The target was the Halobacterial output domain-containing protein from Halobacteria.

Target sequence: MASADDDTEAVVFESAFDPTDGPVSLRVVEAVATFYEVESTDIDPLYSVIDSDALDALFDPSRTGRRLKGVVTFQYENVAVSVNGDGTIRLSDPA

Starting antibody Fv, numbered sequentially along each chain: VH: EVQLQESGPSLVKPSQTLSLTCSVTGDSVTSGFWNWIRKFPGNKLEYMGYIISEGSTRYNPSLESRISITRDTSKNQYYLQLNSVTTEDTATYFCARIGIRSSTVYWGQGTTLTVSS VL: QAVVTQESALTTSPGETVTLTCRSSTGAVTTGNYANWVQEKPDHLFTGLIGGTSNRVPGVPARFSGSLIGDKAALTITGAQTEDEAIYFCALWYSFLWVFGGGTKLTVL

Predicted complex (target, then binder):
Amino acid sequence: MASADDDTEAVVFESAFDPTDGPVSLRVVEAVATFYEVESTDIDPLYSVIDSDALDALFDPSRTGRRLKGVVTFQYENVAVSVNGDGTIRLSDPA
Amino acid sequence: EVQLQESGPSLVKPSQTLSLTCSVTGDSVTSGFWNWIRKFPGNKLEYMGYIISEGSTRYNPSLESRISITRDTSKNQYYLQLNSVTTEDTATYFCARIGIRSSTVYWGQGTTLTVSS
Amino acid sequence: QAVVTQESALTTSPGETVTLTCRSSTGAVTTGNYANWVQEKPDHLFTGLIGGTSNRVPGVPARFSGSLIGDKAALTITGAQTEDEAIYFCALWYSFLWVFGGGTKLTVL
Repeated sequence: MASADDDTEAVVFESAFDPTDGPVSLRVVEAVATFYEVESTDIDPLYSVIDSDALDALFDPSRTGRRLKGVVTFQYENVAVSVNGDGTIRLSDPA
Repeated sequence: EVQLQESGPSLVKPSQTLSLTCSVTGDSVTSGFWNWIRKFPGNKLEYMGYIISEGSTRYNPSLESRISITRDTSKNQYYLQLNSVTTEDTATYFCARIGIRSSTVYWGQGTTLTVSS
Repeated sequence: QAVVTQESALTTSPGETVTLTCRSSTGAVTTGNYANWVQEKPDHLFTGLIGGTSNRVPGVPARFSGSLIGDKAALTITGAQTEDEAIYFCALWYSFLWVFGGGTKLTVL
């Protein structure tokens, strides 16, 4: 069985990011804005719910020397956001 | 300028599969929420489900065992399939693009489908 | 399983202000339910009016406005016109799906 691309975790939106191509916090905001079909300026800033500088540092291979092996999950704009070291951002049902 | 047009049969027999097409112009089906809604005799609306960007779908739980929504990005179309229909599936079926937070709200003109032997 | 409730019928007169409401069985309607309003006229003509609680669809007359009033979503028509006689549906967003209300038949006499 492929618990595959659309598994039982209720992921409703997924986008890829390259951590060498700018801060991941920007990609999170872009993913959420795209999901809701609004401009990034129409949603709350990410720093209102998480330390966005810390998030960026955690996923920046120039700071860590390698890609993070793990997942950071938090609530933002009525979705659960999952940032995975494999280069994916996933949005799912809020907690 | 987004326009949606439903097409498909007007009559289906009980136990068969209902299949409808929504043809989209003015926007790409690879972007946004592409919905199916039906209106029963007696003017009640039922939300059926959607397909979104990477092909992810979500369905009304009452239909989940019978419904499938798919798309063909090369034709800019998306589809409704409803299995094992009964006379209670007789309704006017609408495709619609409905943004969650935005003012993007466009409905097709609807197609009436009767389930009868 | 949420139930969305609207007035079954309302009557108004040209020039009057009328407010239609949209109530949730799960509690107060919030901006996180992204209330959506559509107008249905004869021959199944559905026209989107409001998305995201208060965002008017382009081309919709300014007399239509959406808001939250108390525990409900509301559609207000300021200065109703005879052409506004229609059925109005609201939809609320729950757990990544829409739930429609039963619709309000607005009569403009």

Nothing here was measured experimentally; all structures and binding outcomes were computational predictions.

Round 1 tried heavy I100F in CDR-H3, which ranked far worse than the starting design, the initial template. The isoleucine had rested against target F35 and Y36, neighbouring aromatic residues on a helix. The variant could not be placed reliably on the target, perhaps because a rigid ring was too bulky for the space the isoleucine had filled.

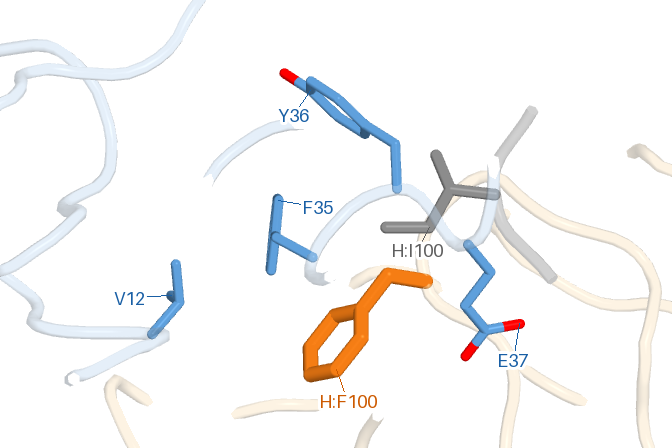
Heavy I100F beside target F35 and Y36, with the old side chain in gray, the new one in orange and target residues in blue. These views use one predicted model apiece and draw its polar contacts as dashes; a bond that most other predictions lack is treated as absent in the text.

In round 2, light F96Q in CDR-L3 ranked far worse. The phenylalanine had covered a largely nonpolar patch around target V12, F35, V79 and P94, and glutamine gave no dependable binding mode. A polar amide was probably a poor partner for that surface in this template.

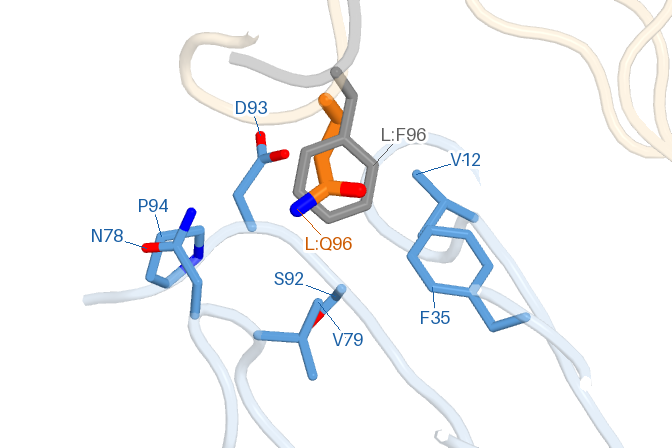
Light F96Q with target V12, F35, V79 and P94.

Round 3 combined heavy Y50F, S56M, R97H and R101F, and ranked far worse. Heavy Y50 and S56 had only grazed target V12, whereas the CDR-H3 arginines had formed salt bridges, heavy R97 to target E37 and heavy R101 to target E77. Losing those charges was a plausible cause, but the variant's placement was uncertain and no substitution was isolated.

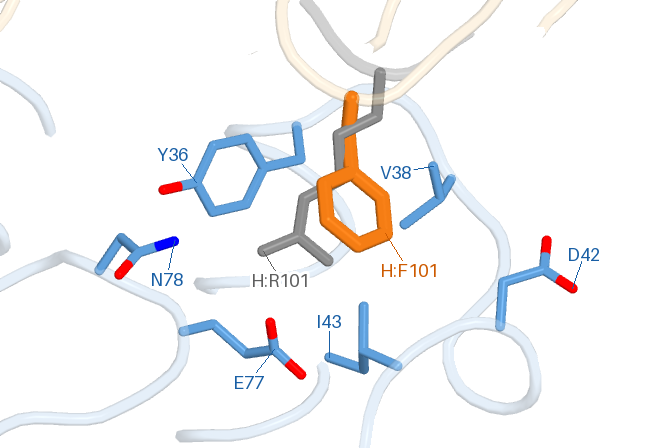
Heavy R101F with target Y36, V38 and E77.

Heavy R58K with light F96G, in round 4, ranked far worse than the template. Heavy R58 in CDR-H2 had paired with target D93, which the light F96 ring also touched. Shortening the cation while deleting the ring may have left that edge of the interface unsupported, though no trustworthy complex emerged to show it.

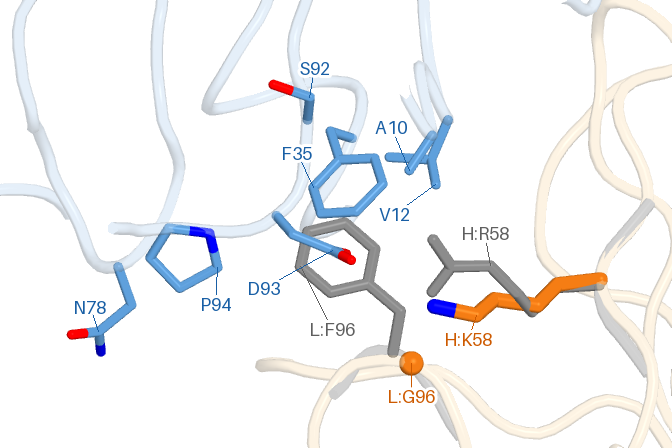
Light F96G and heavy R58K laid onto the template's pose, near target V12, F35 and D93.

Round 5 made heavy S53I, R58L and R97H plus light F96Y, and the result ranked worse. It removed the arginines that had paired with target D93 and E37, added a hydroxyl to the light chain ring, and enlarged a serine that had brushed target F13. Poorer charge matching was a reasonable guess, but the new contacts could not be established.

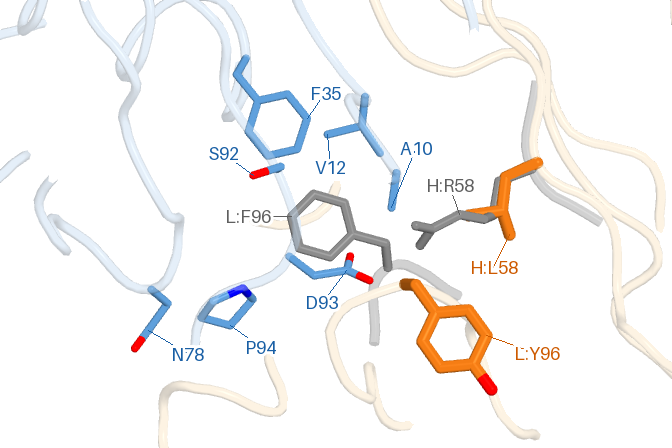
Light F96Y and heavy R58L overlaid on the template's pose, with target V12, F35 and D93.

For round 6, heavy G32Y, F33V and R101K came with light G32L, and the design ranked far worse. Heavy F33 in CDR-H1 had leaned on target F35, and heavy R101 had engaged target Y36 and E77. The heavy and light glycines had lain just within reach of target E37 and N78, respectively. Either lost packing or crowding could have explained the lack of a settled pose.

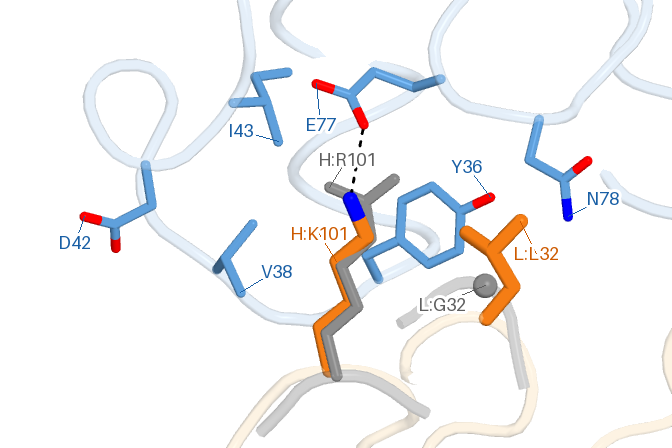
Heavy R101K and light G32L near target Y36, E77 and N78.

The round 7 variant, heavy F33H, R97M and S102F with light Y34F, ranked worse. Light Y34 in CDR-L1 had hydrogen bonded to target N78, and phenylalanine lacked its hydroxyl. Methionine could not replace the salt bridge to target E37, and the ring facing target F35 became more polar. With the geometry uncertain, these possible costs could not be separated.

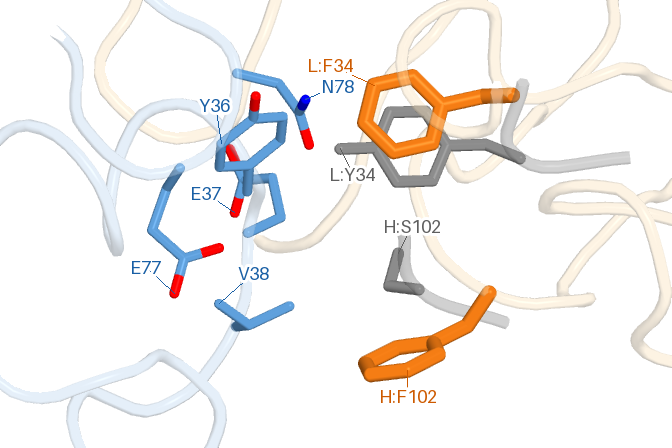
Light Y34F and heavy S102F with target Y36, E37 and N78.

Round 8 paired heavy S56R with heavy S102H and ranked about the same, so the template stayed. Both serines had been marginal contacts. The arginine now lay along target V11 and V12 and formed a salt bridge with target E14, while the histidine met target E37. Light Y34, however, lost its packing against target Y36, which may have cancelled the gains.

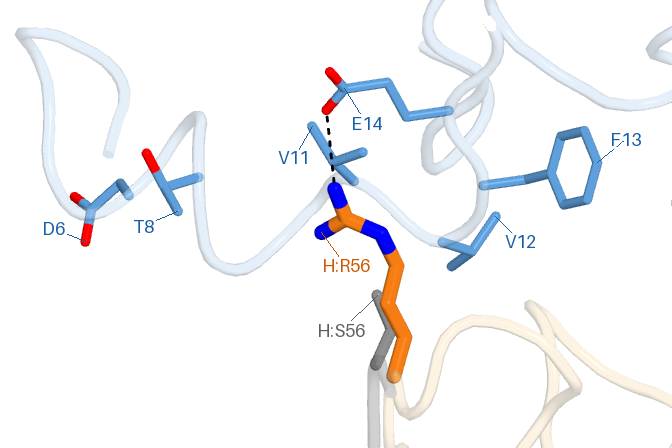
Heavy S56R with target V11, V12 and E14.

Light Y34M, alone in round 9, ranked roughly level with the template and was not kept. Methionine preserved the contact with target Y36 but not the hydrogen bond to target N78. Heavy I100 also slipped off target F35, and heavy R101 lost its bond to the target E77 backbone. Apparently neither the tyrosine ring nor its hydrogen bond was indispensable.

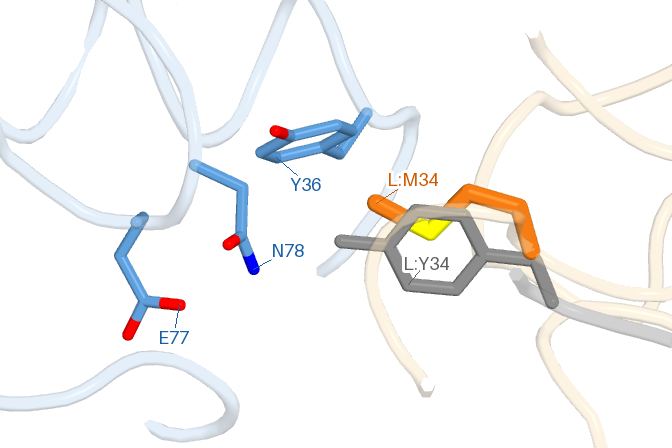
Light Y34M beside target Y36, E77 and N78.

Round 10 brought together heavy F33D, G99S and S102Y and light G32S, which ranked far worse. The aromatic partner of target F35 became a carboxylate near an already acidic surface, while small residues bordering target Y36, E37 and N78 grew. Lost packing, repulsion and crowding were all possible, and no reliable structure distinguished them.

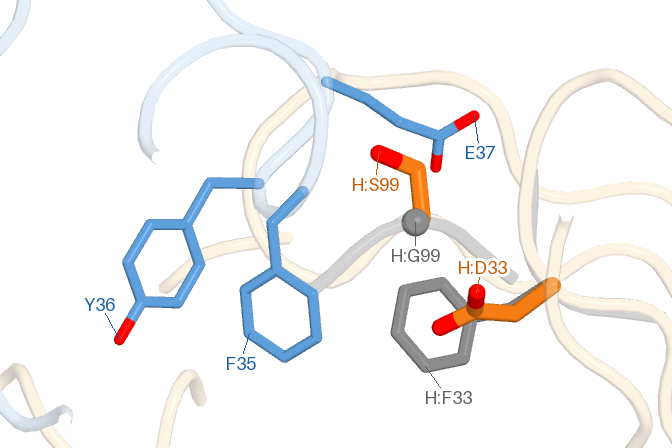
Heavy F33D and G99S laid onto the template's pose, with target F35, Y36 and E37.

In round 11, heavy S102G, T104I and V105T with light T31G ranked worse. Only heavy S102 had made even light contact, with target Y36 and E37; the others had no consistent partner. The variant's placement was uncertain, and the contacts did not explain the result.

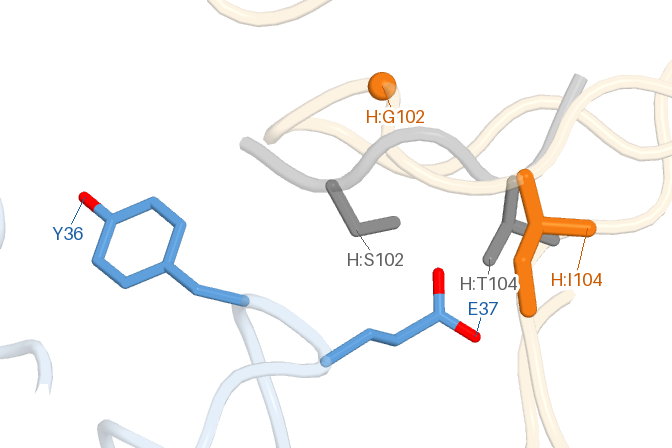
Heavy S102G and T104I overlaid on the template's pose, near target Y36 and E37.

Round 12 tried heavy S53N and R58K with light T31G and Y34H; this ranked better and became the template. Heavy N53 settled against target F13, and light H34 kept the packing with target Y36, though not the bond to target N78. Heavy K58 gave up the salt bridge to target D93, which instead accepted a hydrogen bond from light S95, and heavy S56 bonded to the target V12 backbone.

In exchange, heavy I52 left target F35, light F96 left target P94, and heavy R101 lost its backbone bond to target E77. A closer fit of CDR-H2 along the target strand may have outweighed these losses, but no single substitution could be credited.

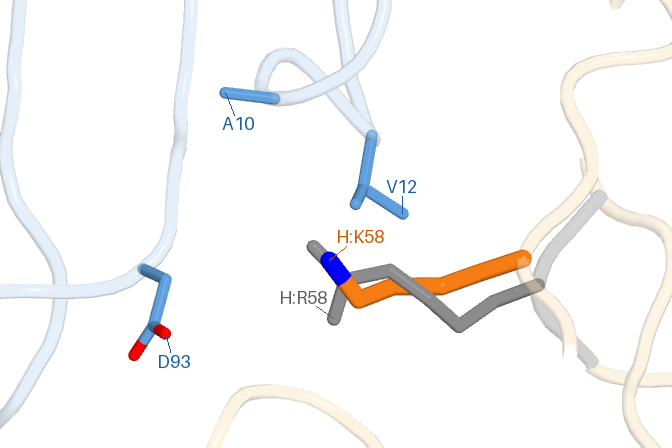
Heavy R58K with target A10, V12 and D93.

Heavy G32E and K58L, in round 13, ranked far worse than the new template. The glycine had skimmed target E37 and the lysine target V12. No convincing complex was predicted. Both substitutions made the antibody more negative against an acidic site, so electrostatics was a plausible reason.

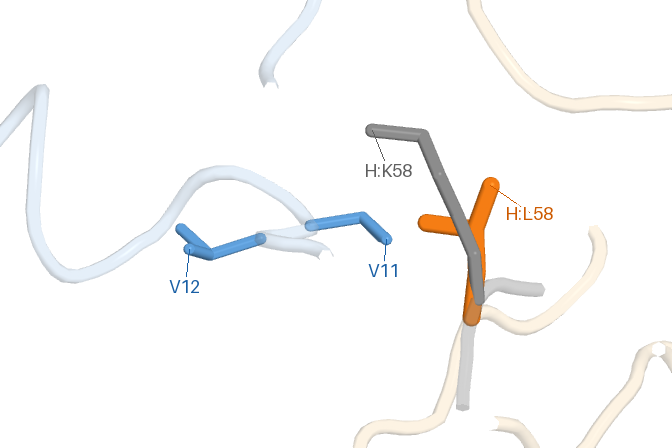
Heavy K58L beside target V11 and V12.

Round 14, heavy I52F with heavy R97H, ranked worse. The phenylalanine kept the isoleucine's contact with target F13 and added target F35, but heavy N53 lost its own hold on target F13. The histidine scarcely reached target E37, where arginine had made a salt bridge. Extra aromatic packing seemingly could not pay for those losses.

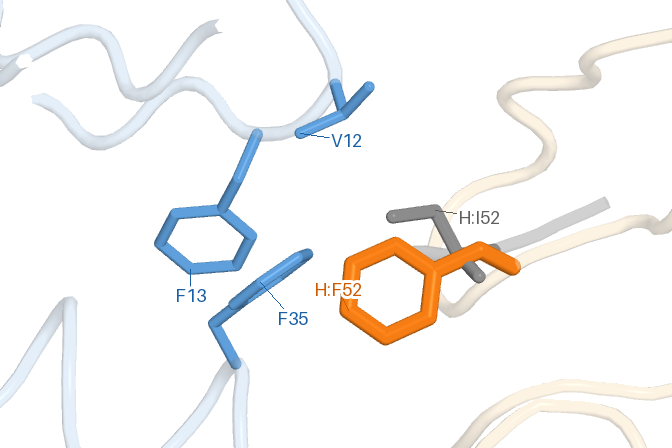
Heavy I52F with target V12, F13 and F35.

In round 15, heavy S102G and T104K ranked better, and both were carried forward. Neither new residue touched the target steadily, although the serine had by then rested on target E37. Between them, heavy S103 gained a hydrogen bond to the target E37 backbone, and light H34 gained one to target Y36. The heavy S56 bond to target V12 disappeared, as did packing of heavy R101 with target V38 and light F96 with target V79.

Glycine may have let CDR-H3 reshape, and lysine may have added long-range attraction. Heavy S102G had also been in round 11, so it did not guarantee a gain.

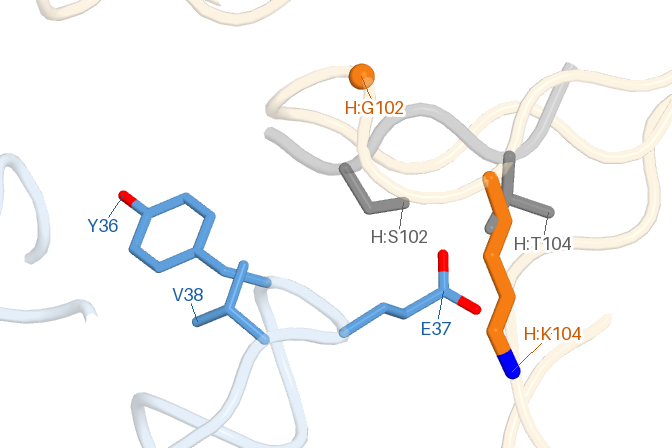
Heavy S102G and T104K near target Y36, E37 and V38.

Round 16 introduced heavy S103P and light S95N, and ranked worse. Proline, with neither a hydroxyl nor a backbone NH, lost the bond to the target E37 backbone, and asparagine failed to keep the bond to target D93. Light H34 also lost its bond to target Y36, while light F96 regained target V79. The small serines probably suited the local hydrogen bond geometry.

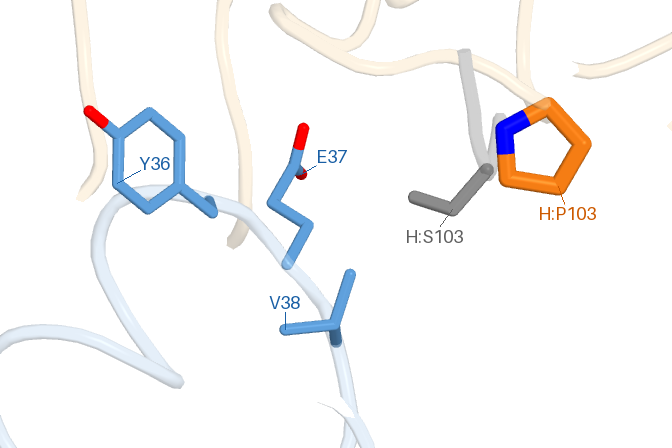
Heavy S103P with target Y36, E37 and V38.

Light F96G by itself, in round 17, ranked better and entered the template. The ring's broad contact with target V12, F35, L91, S92 and D93 shrank to a glancing touch on V12. However, light W93 now packed against target V12 and F35, and heavy K58 bonded to the target E9 backbone. Heavy Y50 lost its contact with target V12, and light H34 its hydrogen bond to target Y36.

Removing the ring apparently let the tryptophan take over the nonpolar patch. The same glycine had ranked far worse alongside heavy R58K in round 4, suggesting that the benefit depended on the other substitutions acquired since.

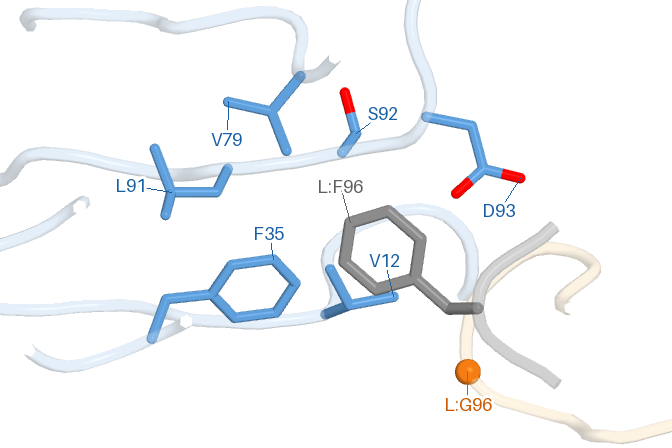
Light F96G with target V12, F35, L91 and D93.

Round 18 tested light H34L, which ranked far worse. The histidine had lain against target Y36, and leucine left the complex poorly defined. Since methionine had been tolerated in an earlier template, leucine's branched shape was a likelier problem than the missing ring, although the backgrounds differed.

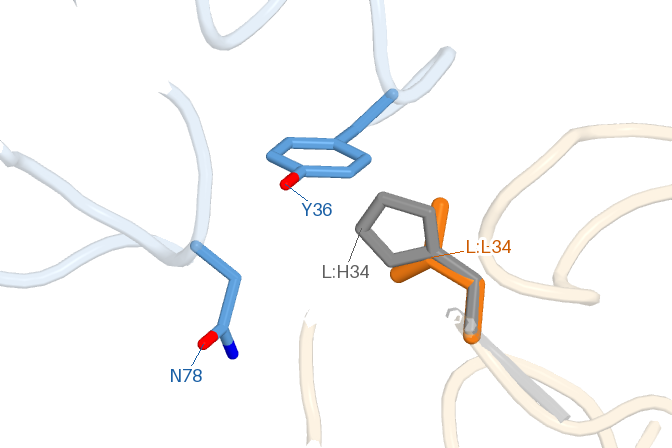
Light H34L laid onto the template's pose, beside target Y36 and N78.

The best design overall came from round 17 and carried heavy S53N, R58K, S102G and T104K with light T31G, Y34H and F96G. It ranked far better than the start, and its interface was predicted with confidence.

Final sequence: VH: EVQLQESGPSLVKPSQTLSLTCSVTGDSVTSGFWNWIRKFPGNKLEYMGYIINEGSTKYNPSLESRISITRDTSKNQYYLQLNSVTTEDTATYFCARIGIRGSKVYWGQGTTLTVSS VL: QAVVTQESALTTSPGETVTLTCRSSTGAVTGGNHANWVQEKPDHLFTGLIGGTSNRVPGVPARFSGSLIGDKAALTITGAQTEDEAIYFCALWYSGLWVFGGGTKLTVL

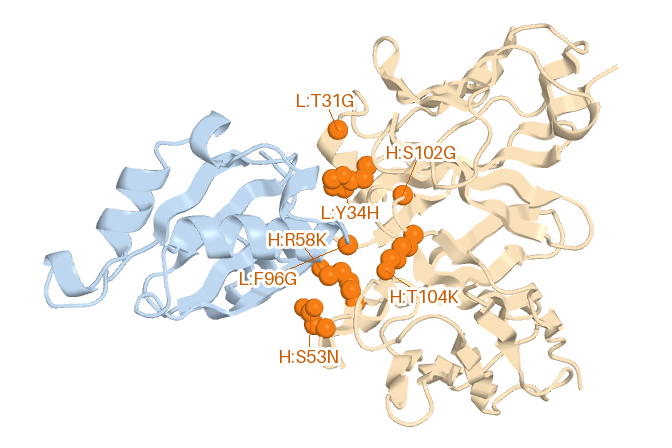
The whole final complex, with the target in pale blue, the antibody in pale orange and side chains that differ from the start as orange spheres.

The predictions favored a well-fitted, largely nonpolar cover for target F35 and Y36, supplied by heavy F33, a compact aliphatic at heavy I100, and the rings of light W93 and H34. Around it they favored arginines at heavy 97 and 101 to pair with target E37 and E77, and medium-sized heavy I52 and N53 against target F13. Hydrogen bond donors completed the rim: heavy K58 and S103 to the backbones of target E9 and E37, and light S95 to target D93.

Designs ranked worse with phenylalanine at heavy 100, leucine at light 34 or glutamine at light 96. So did combinations that added acidic residues to CDR-H1, removed the CDR-H3 arginines or replaced heavy S103 and light S95. Glycine at light 96 was favored only in the later template, where light W93 covered target V12 and F35 in place of the lost ring.